Scientist: This site mixes charged side chains, hydrophobic groups and backbone that can take hydrogen bonds, spread over helices and strands. How does a nanobody pair up the polar groups while packing against the rest? The target is a cytosolic protein from Borreliaceae, or possibly one domain of it.

Target sequence: MEDLSFKKVADVLKEYLDSDICVDNKLNASFILSKNWQIIFKDLSDKVRLLNLKDNKILFVAVKNSSVLYNISLNKSKIIKLIKEFTGLEILDIKVLIR

Starting nanobody: QVQLVESGGGPVEAGGSLRLSCAASGRIDDSYGLAWFRQAPGKEREFLSVLDWFLDETSIADSVKGRFTMSRDPAKITVYLQMNGLKPEDTAVYYCAALKISGGLEEFSESDVDDWGQGTQVTVSS

Structure prediction before any mutation:
Amino acid sequence: MEDLSFKKVADVLKEYLDSDICVDNKLNASFILSKNWQIIFKDLSDKVRLLNLKDNKILFVAVKNSSVLYNISLNKSKIIKLIKEFTGLEILDIKVLIR
Amino acid sequence: QVQLVESGGGPVEAGGSLRLSCAASGRIDDSYGLAWFRQAPGKEREFLSVLDWFLDETSIADSVKGRFTMSRDPAKITVYLQMNGLKPEDTAVYYCAALKISGGLEEFSESDVDDWGQGTQVTVSS
């Protein structure tokens, strides 16, 4: 059996979601982010919501207070690396809005 | 565990309106959404709408958009489904559901649901 460490994230996602139903309606950047939300945001995942992913480059998220905003801001580069590792998306920046 | 009690179902004539209510008890925090599903005879449960308790925003399935709206009572843990322009094909058991929201608002499936209500029957006559 192949070691998963040698597969690109895109290839792994294709194996999980490779069907006519998944190609058009379920496989998109926002869906993939949502399915990996807990891995990406860990203990913050319940305190952060996906608002928008502009051009698959800028991730907009909502938080309720400045404490969570500050935590995300301090950890942007780590979060961006986790997103690439688990989703294959190359995010340039995370914009955090208090709602 | 969230306990959910639906009400407001019943017979209604085509073109008419109904408002369903779902009273939730137990702990609802910012990680949850409250949702409406329905199940017509011989079909799977169909997602209709969800209200994100964190964002106070809703998502409505395309099949009922423009006819159904979802809202909440901020003083109680209660959500409503306002159904207008009812058609015979809207005949179904309507279920309230509690589910955790991870990421964004999207259409959900019955496998995403943590807790179900008992359901309330809506019957639309022609």

Colleague: All structures and outcomes here are computed, with no experimental measurement behind them. Numbering is sequential along each chain and follows no antibody scheme.

Initially, all three binding loops meet target Arg49. In the binder's CDR1, Asp30 hydrogen-bonds to it through the backbone and forms a salt bridge with target Lys64, while Ser31 rests against target Asp46. In CDR2, Asp52 forms a salt bridge with Arg49, and Phe54 and Leu55 lie against it, as does Ile101 of CDR3. The backbones of binder Gly103 and Gly104 hydrogen-bond to target Leu50 and Ser34, respectively.

Scientist: What happens if the binder changes Phe54 to Leu, Gly103 to Thr and Asp112 to Glu?

Colleague: Computed binding goes down, so the start remains the running best. Phe54 originally covers target Arg49, Ala62, Val63 and Lys64, Gly103 pairs backbones with target Leu50, and Asp112 has no consistent partner. The edited binder cannot be placed reliably, and no single edit can be blamed.

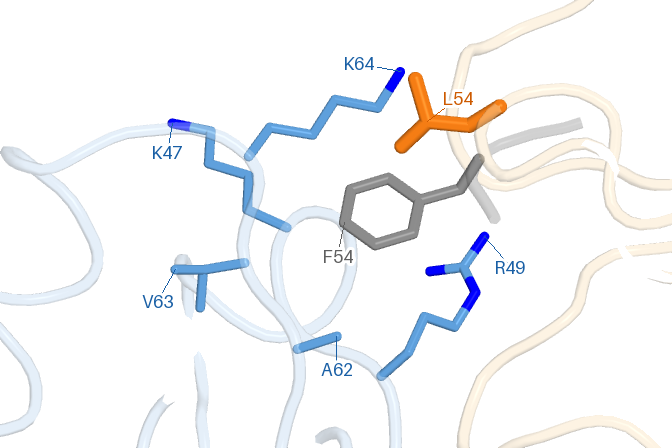
Binder Phe54 to Leu, overlaid on the earlier pose, with the old side chain gray, the new one orange, and target Lys47, Arg49, Ala62, Val63 and Lys64 blue. Here and below, any dashes link polar atoms that lie close in one sampled model; only those that persist from model to model count as bonds in the text.

Scientist: What about Phe108 to Tyr?

Colleague: This design far outperforms the start in silico and becomes the running best. Neither ring holds a steady contact with the target. Elsewhere, binder Ser102 gains a hydrogen bond to the backbone of target Ser34, while binder Leu105 gains packing against target Phe31 and a backbone hydrogen bond to Ser34. The added hydroxyl may act indirectly, by altering how CDR3 sits.

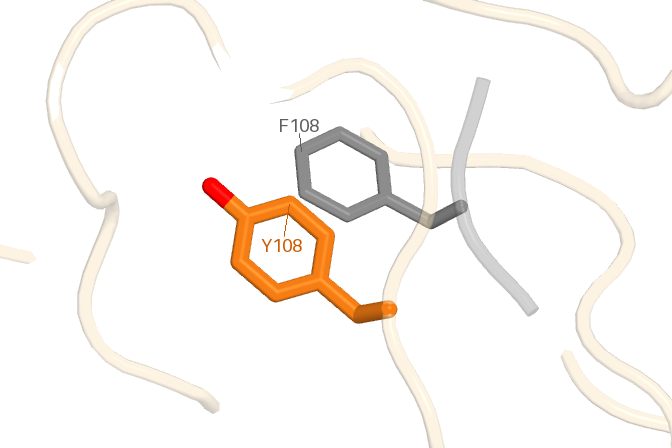
Binder Phe108 to Tyr, with no target residue close enough to draw.

Scientist: And Tyr32 to Arg, Glu57 to Arg and Ser109 to Thr together?

Colleague: The predicted effect is positive, and all three edits carry forward. Position 32 only grazes target Arg49 before and after, and 109 has no lasting contact. Arg57, unlike the glutamate, hydrogen-bonds to the backbone of target Leu50. Arginine offers donors on a long arm, which could explain the gain, though this design does not isolate it.

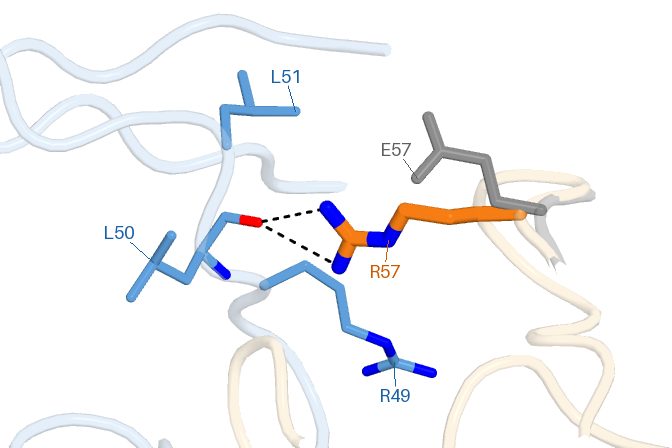
Binder Glu57 to Arg beside target Arg49, Leu50 and Leu51.

Scientist: How does Glu106 to Met fare?

Colleague: It is predicted to be harmful and is dropped. Neither side chain engages the target consistently, but neighboring binder Leu105 loses its packing against target Ser34. Replacing a charge with a hydrophobic group may shift the loop.

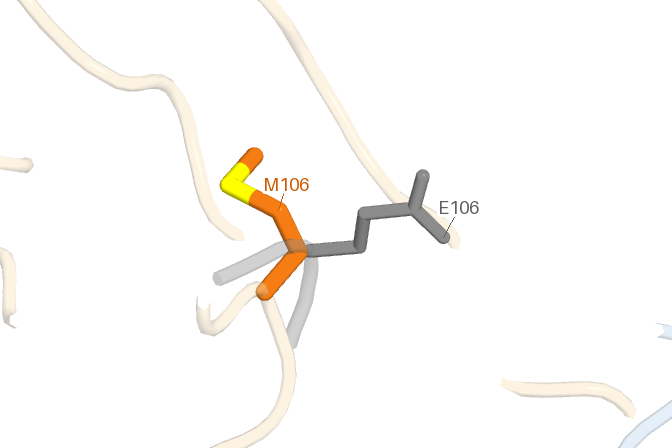
Binder Glu106 to Met, with no target residue near enough to show.

Scientist: What does Asp30 to Thr do?

Colleague: Computed binding goes down sharply, so Asp30 stays. The aspartate lies against target Lys64, pairs with its charge and makes a backbone hydrogen bond to target Arg49. With threonine, no dependable binding arrangement emerges. A neutral side chain cannot form that salt bridge, which is a likely cause.

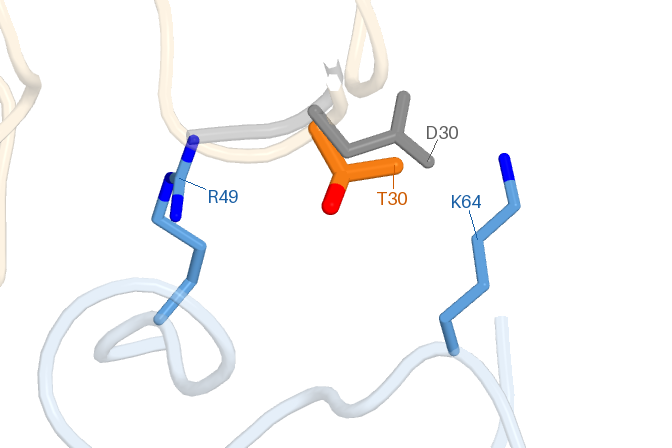
Binder Asp30 to Thr, overlaid near target Arg49 and Lys64.

Scientist: And Thr58 to Ile?

Colleague: That is predicted to be harmless but brings no clear gain, so the running best keeps threonine. Neither residue has a steady target partner, which may be why the hydroxyl is dispensable.

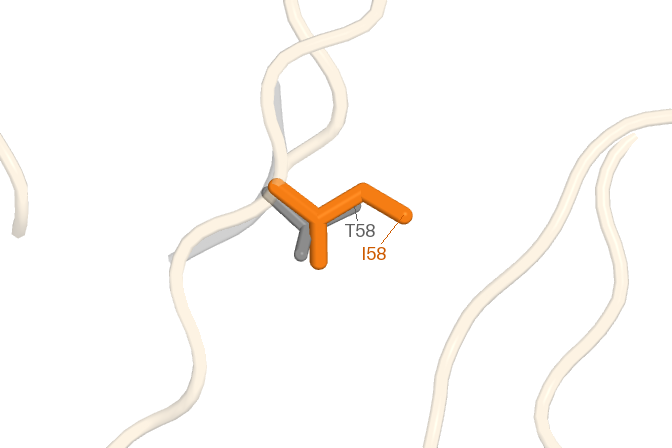
Binder Thr58 to Ile, with no target residue within drawing range.

Scientist: What comes of Lys100 to Arg?

Colleague: Computed binding is about the same, and lysine is retained. Lysine makes no regular contact, and arginine only brushes target Asp46. Their charges are complementary, but so marginal a touch apparently adds little.

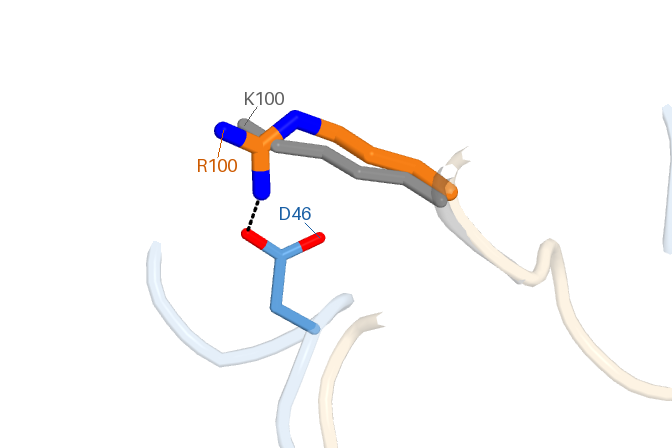
Binder Lys100 to Arg near target Asp46.

Scientist: Suppose the edit is Leu105 to Phe.

Colleague: The design badly underperforms the running best in silico and is set aside. Both residues lie against target Phe31, Ser34 and Lys35, but the backbone hydrogen bond from position 105 to Ser34 disappears, as does binder Ser102's bond to that residue. The larger ring may preserve packing while pushing the loop out of hydrogen-bonding alignment.

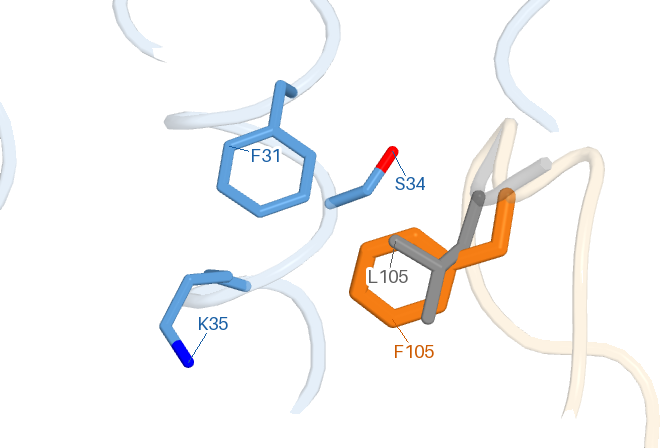
Binder Leu105 to Phe beside target Phe31, Ser34 and Lys35.

Scientist: How about Arg57 to Phe?

Colleague: The predicted effect is strongly negative, so arginine remains. It bonds to the backbone of target Leu50, whereas the phenylalanine design has no trustworthy placement. A phenyl ring lacks hydrogen-bond donors, so bulk alone seems insufficient here.

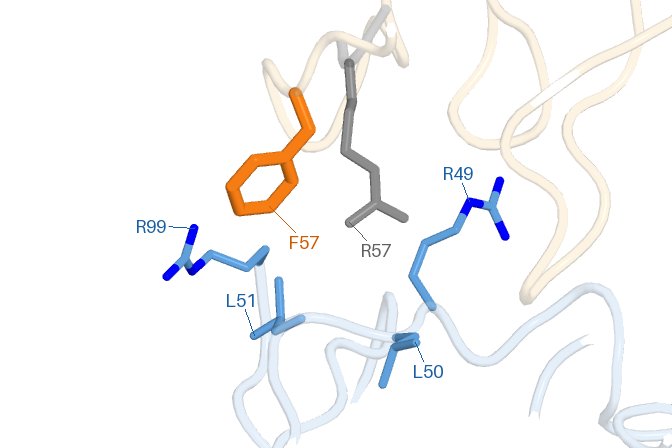
Binder Arg57 to Phe with target Arg49, Leu50, Leu51 and Arg99.

Scientist: What follows from Gly103 to Met?

Colleague: It is predicted to be very harmful and is not kept. Glycine bonds backbone to backbone with target Leu50, and with methionine the binder's position becomes uncertain. Such a close approach may leave no room for a side chain, or may need glycine's unusual backbone angles. Either would also fit the earlier design containing Thr103.

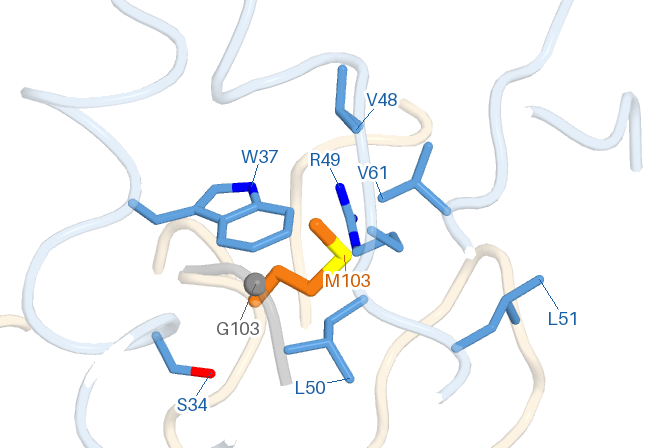
Binder Gly103 to Met, overlaid among target residues including Ser34, Trp37, Arg49 and Leu50.

Scientist: Take Ser31 to Met, Ile101 to Ala and Leu105 to Ser as one design.

Colleague: Computed binding goes far down, and none is adopted. The original residues rest on target Asp46, Arg49 and the helical patch around Phe31, respectively. The new contacts cannot be read with confidence. Shrinking two hydrophobic residues could cost packing, and methionine could crowd its site, but these effects are inseparable here.

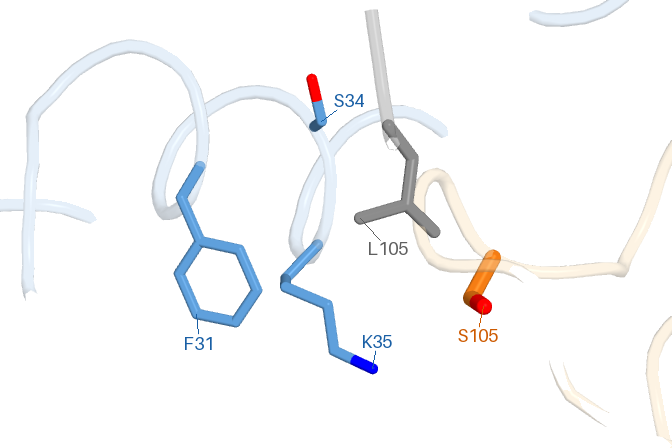
Binder Leu105 to Ser, overlaid near target Phe31, Ser34 and Lys35.

Scientist: And Ser31 to Arg alone?

Colleague: It underperforms in silico by a wide margin, so serine stays. Serine sits against target Asp46, which might seem to invite a positive charge, yet the arginine design finds no convincing fit. Space may be tight, and nearby target Arg49 could also repel it.

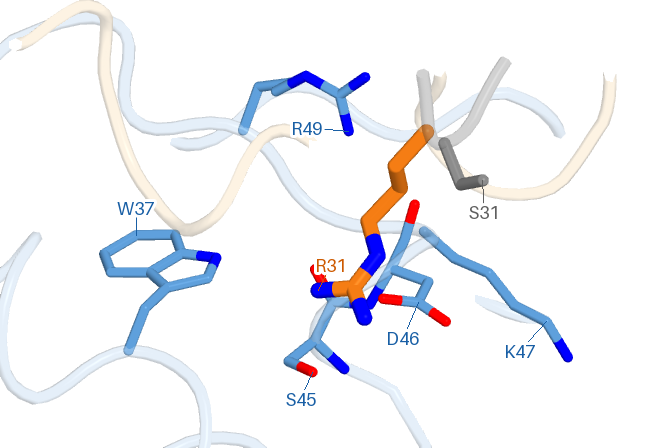
Binder Ser31 to Arg, overlaid near target Trp37, Ser45, Asp46, Lys47 and Arg49.

Scientist: What about combining Asp52 to Thr, Ser102 to Val and Gly103 to Phe?

Colleague: The combination is predicted to be highly harmful and is discarded. It removes the charge that pairs with target Arg49, the serine that bonds to target Ser34 and the glycine that meets target Leu50. No reliable complex results. Given the Met103 outcome, Phe103 might suffice to explain this, but its share is unknown.

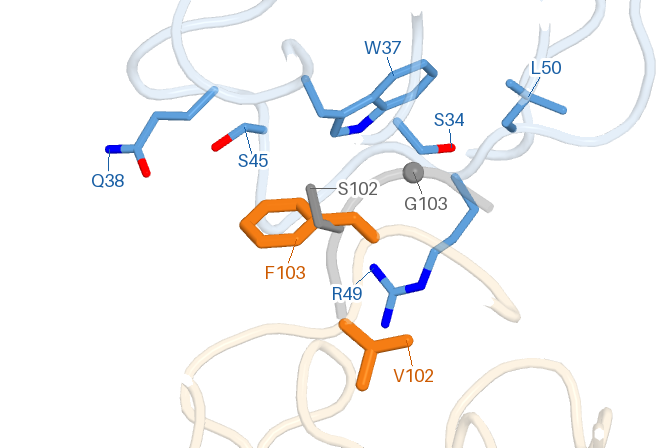
Binder Gly103 to Phe and Ser102 to Val, overlaid near target residues including Ser34, Trp37 and Leu50.

Scientist: What if the edit is Arg57 to Glu?

Colleague: Computed binding goes down steeply, and Arg57 is kept. Restoring the starting glutamate loses the bond to target Leu50's backbone, with nothing steady in its place. This isolates one of the three edits adopted together and supports arginine's contribution. Like phenylalanine, charged glutamate has no side-chain donor, plausibly their shared shortcoming.

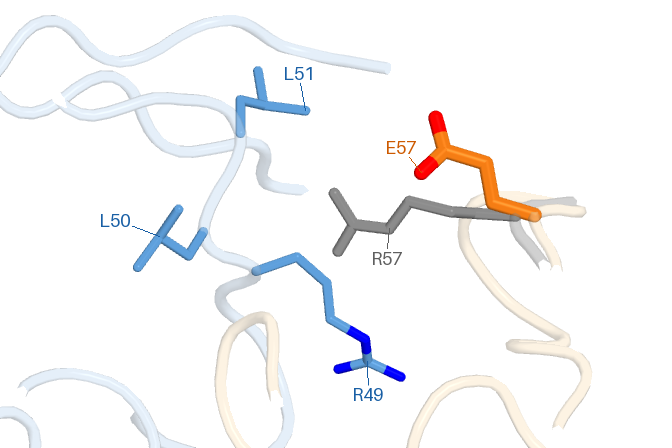
Binder Arg57 to Glu beside target Arg49, Leu50 and Leu51.

Scientist: How does Trp53 to Leu turn out?

Colleague: It is predicted to be helpful and joins the running best. Neither residue contacts the target steadily, but binder Ser31 gains a backbone hydrogen bond to target Arg49. A smaller residue in CDR2 may let CDR1 settle differently.

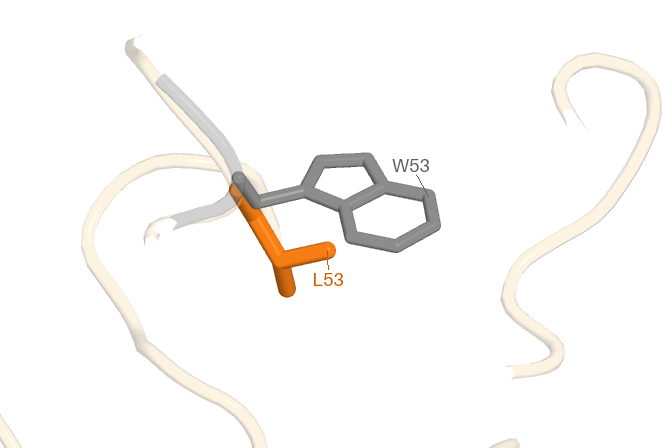
Binder Trp53 to Leu, with no target residue close enough to appear.

Scientist: And Ser102 to Tyr?

Colleague: The predicted effect is roughly neutral, so serine remains. Its hydrogen bond to the backbone of target Ser34 gives way to tyrosine packing against target Gln38. One contact may compensate for the other, or that bond may matter little.

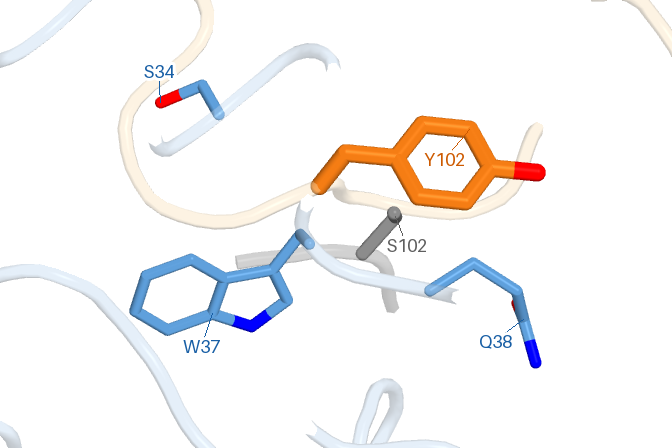
Binder Ser102 to Tyr with target Ser34, Trp37 and Gln38.

Scientist: What do Asp52 to Glu, Ile101 to Trp and Leu105 to Gly do together?

Colleague: Their predicted effect is heavily negative, leaving the running best unchanged. Asp52 and Ile101 both meet target Arg49, and Leu105 covers the target's helical patch. How the edited binder would sit is unclear. Crowding around Arg49 and lost leucine packing are both plausible, with neither singled out.

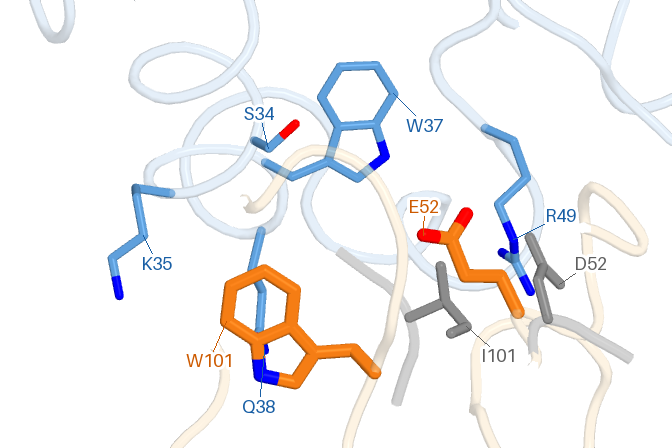
Binder Ile101 to Trp and Asp52 to Glu, overlaid near target residues including Trp37, Gln38 and Arg49.

Scientist: And Leu55 to Arg, Gly104 to Asp and Leu105 to Pro?

Colleague: This design greatly underperforms in silico and is not carried forward. Beforehand, Leu55 touches target Arg49, while Gly104 and Leu105 make backbone hydrogen bonds to target Ser34. Afterward, the binding geometry is unresolved. Arginine brings like charges together, aspartate reduces flexibility and proline removes a backbone donor, so any could contribute.

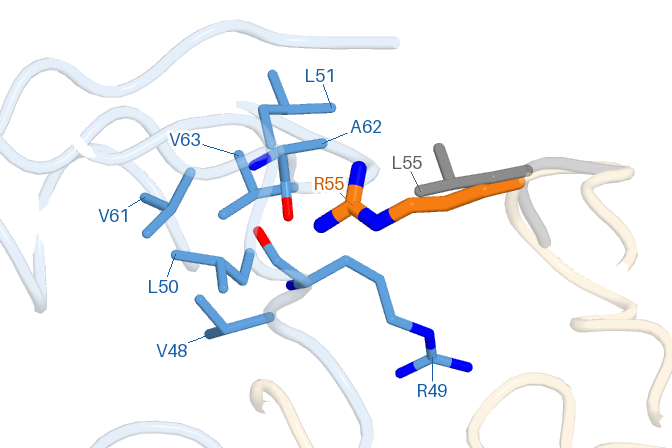
Binder Leu55 to Arg, overlaid near target residues including Arg49, Leu51 and Ala62.

Scientist: What happens with Ser31 to Val?

Colleague: The edit is predicted to be very harmful, and serine is retained. Serine now both touches target Asp46 and makes a backbone hydrogen bond to target Arg49, while the valine design cannot be positioned with any assurance. Valine is uncharged, so excess bulk or loss of the hydroxyl fits the replacements here better than repulsion alone.

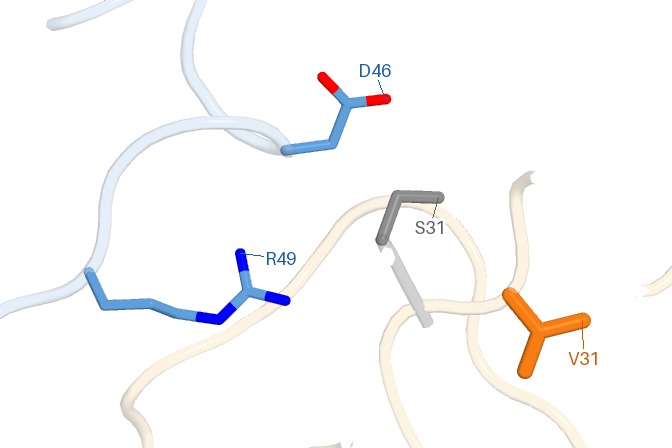
Binder Ser31 to Val, overlaid near target Asp46 and Arg49.

Scientist: Which design is best overall?

Colleague: The one carrying Tyr32 to Arg, Trp53 to Leu, Glu57 to Arg, Phe108 to Tyr and Ser109 to Thr. It far outperforms the start in silico, and its interface is predicted with confidence.

Final nanobody: QVQLVESGGGPVEAGGSLRLSCAASGRIDDSRGLAWFRQAPGKEREFLSVLDLFLDRTSIADSVKGRFTMSRDPAKITVYLQMNGLKPEDTAVYYCAALKISGGLEEYTESDVDDWGQGTQVTVSS

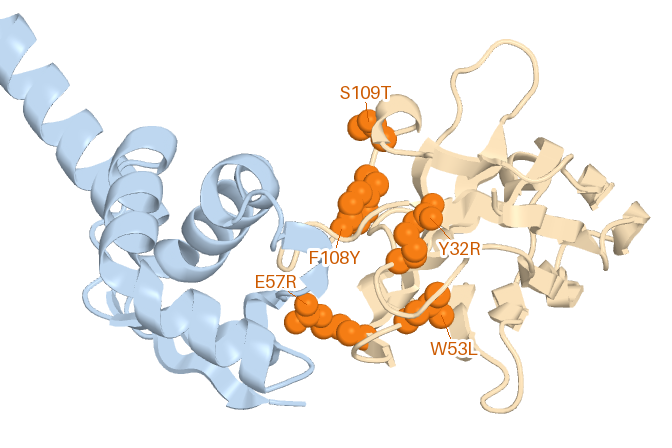
The whole final complex, with the target pale blue, the binder pale orange and side chains that differ from the start as orange spheres.

Scientist: So what does this target want from a binder?

Colleague: The predictions favor surrounding target Arg49 with an acid, binder Asp52, and the hydrophobic Phe54, Leu55 and Ile101, though these are edited only in combinations, so their individual importance is uncertain. Single edits give firmer support for an acid at binder position 30 facing target Lys64, a small serine at 31, and both a long hydrogen-bond donor at 57 and glycine at 103 to meet the backbone of target Leu50. Leucine at binder position 105 suits target Phe31, Ser34 and Lys35.

Away from direct contact, the predictions prefer binder Tyr108, Leu53 and Glu106, perhaps for loop shape, while positions 58, 100 and 102 tolerate the replacements tried. They argue against neutralizing Asp30, removing the donor at 57, or adding bulk at 31, 103 or 105, where the binder's backbone comes close enough to hydrogen-bond to the target.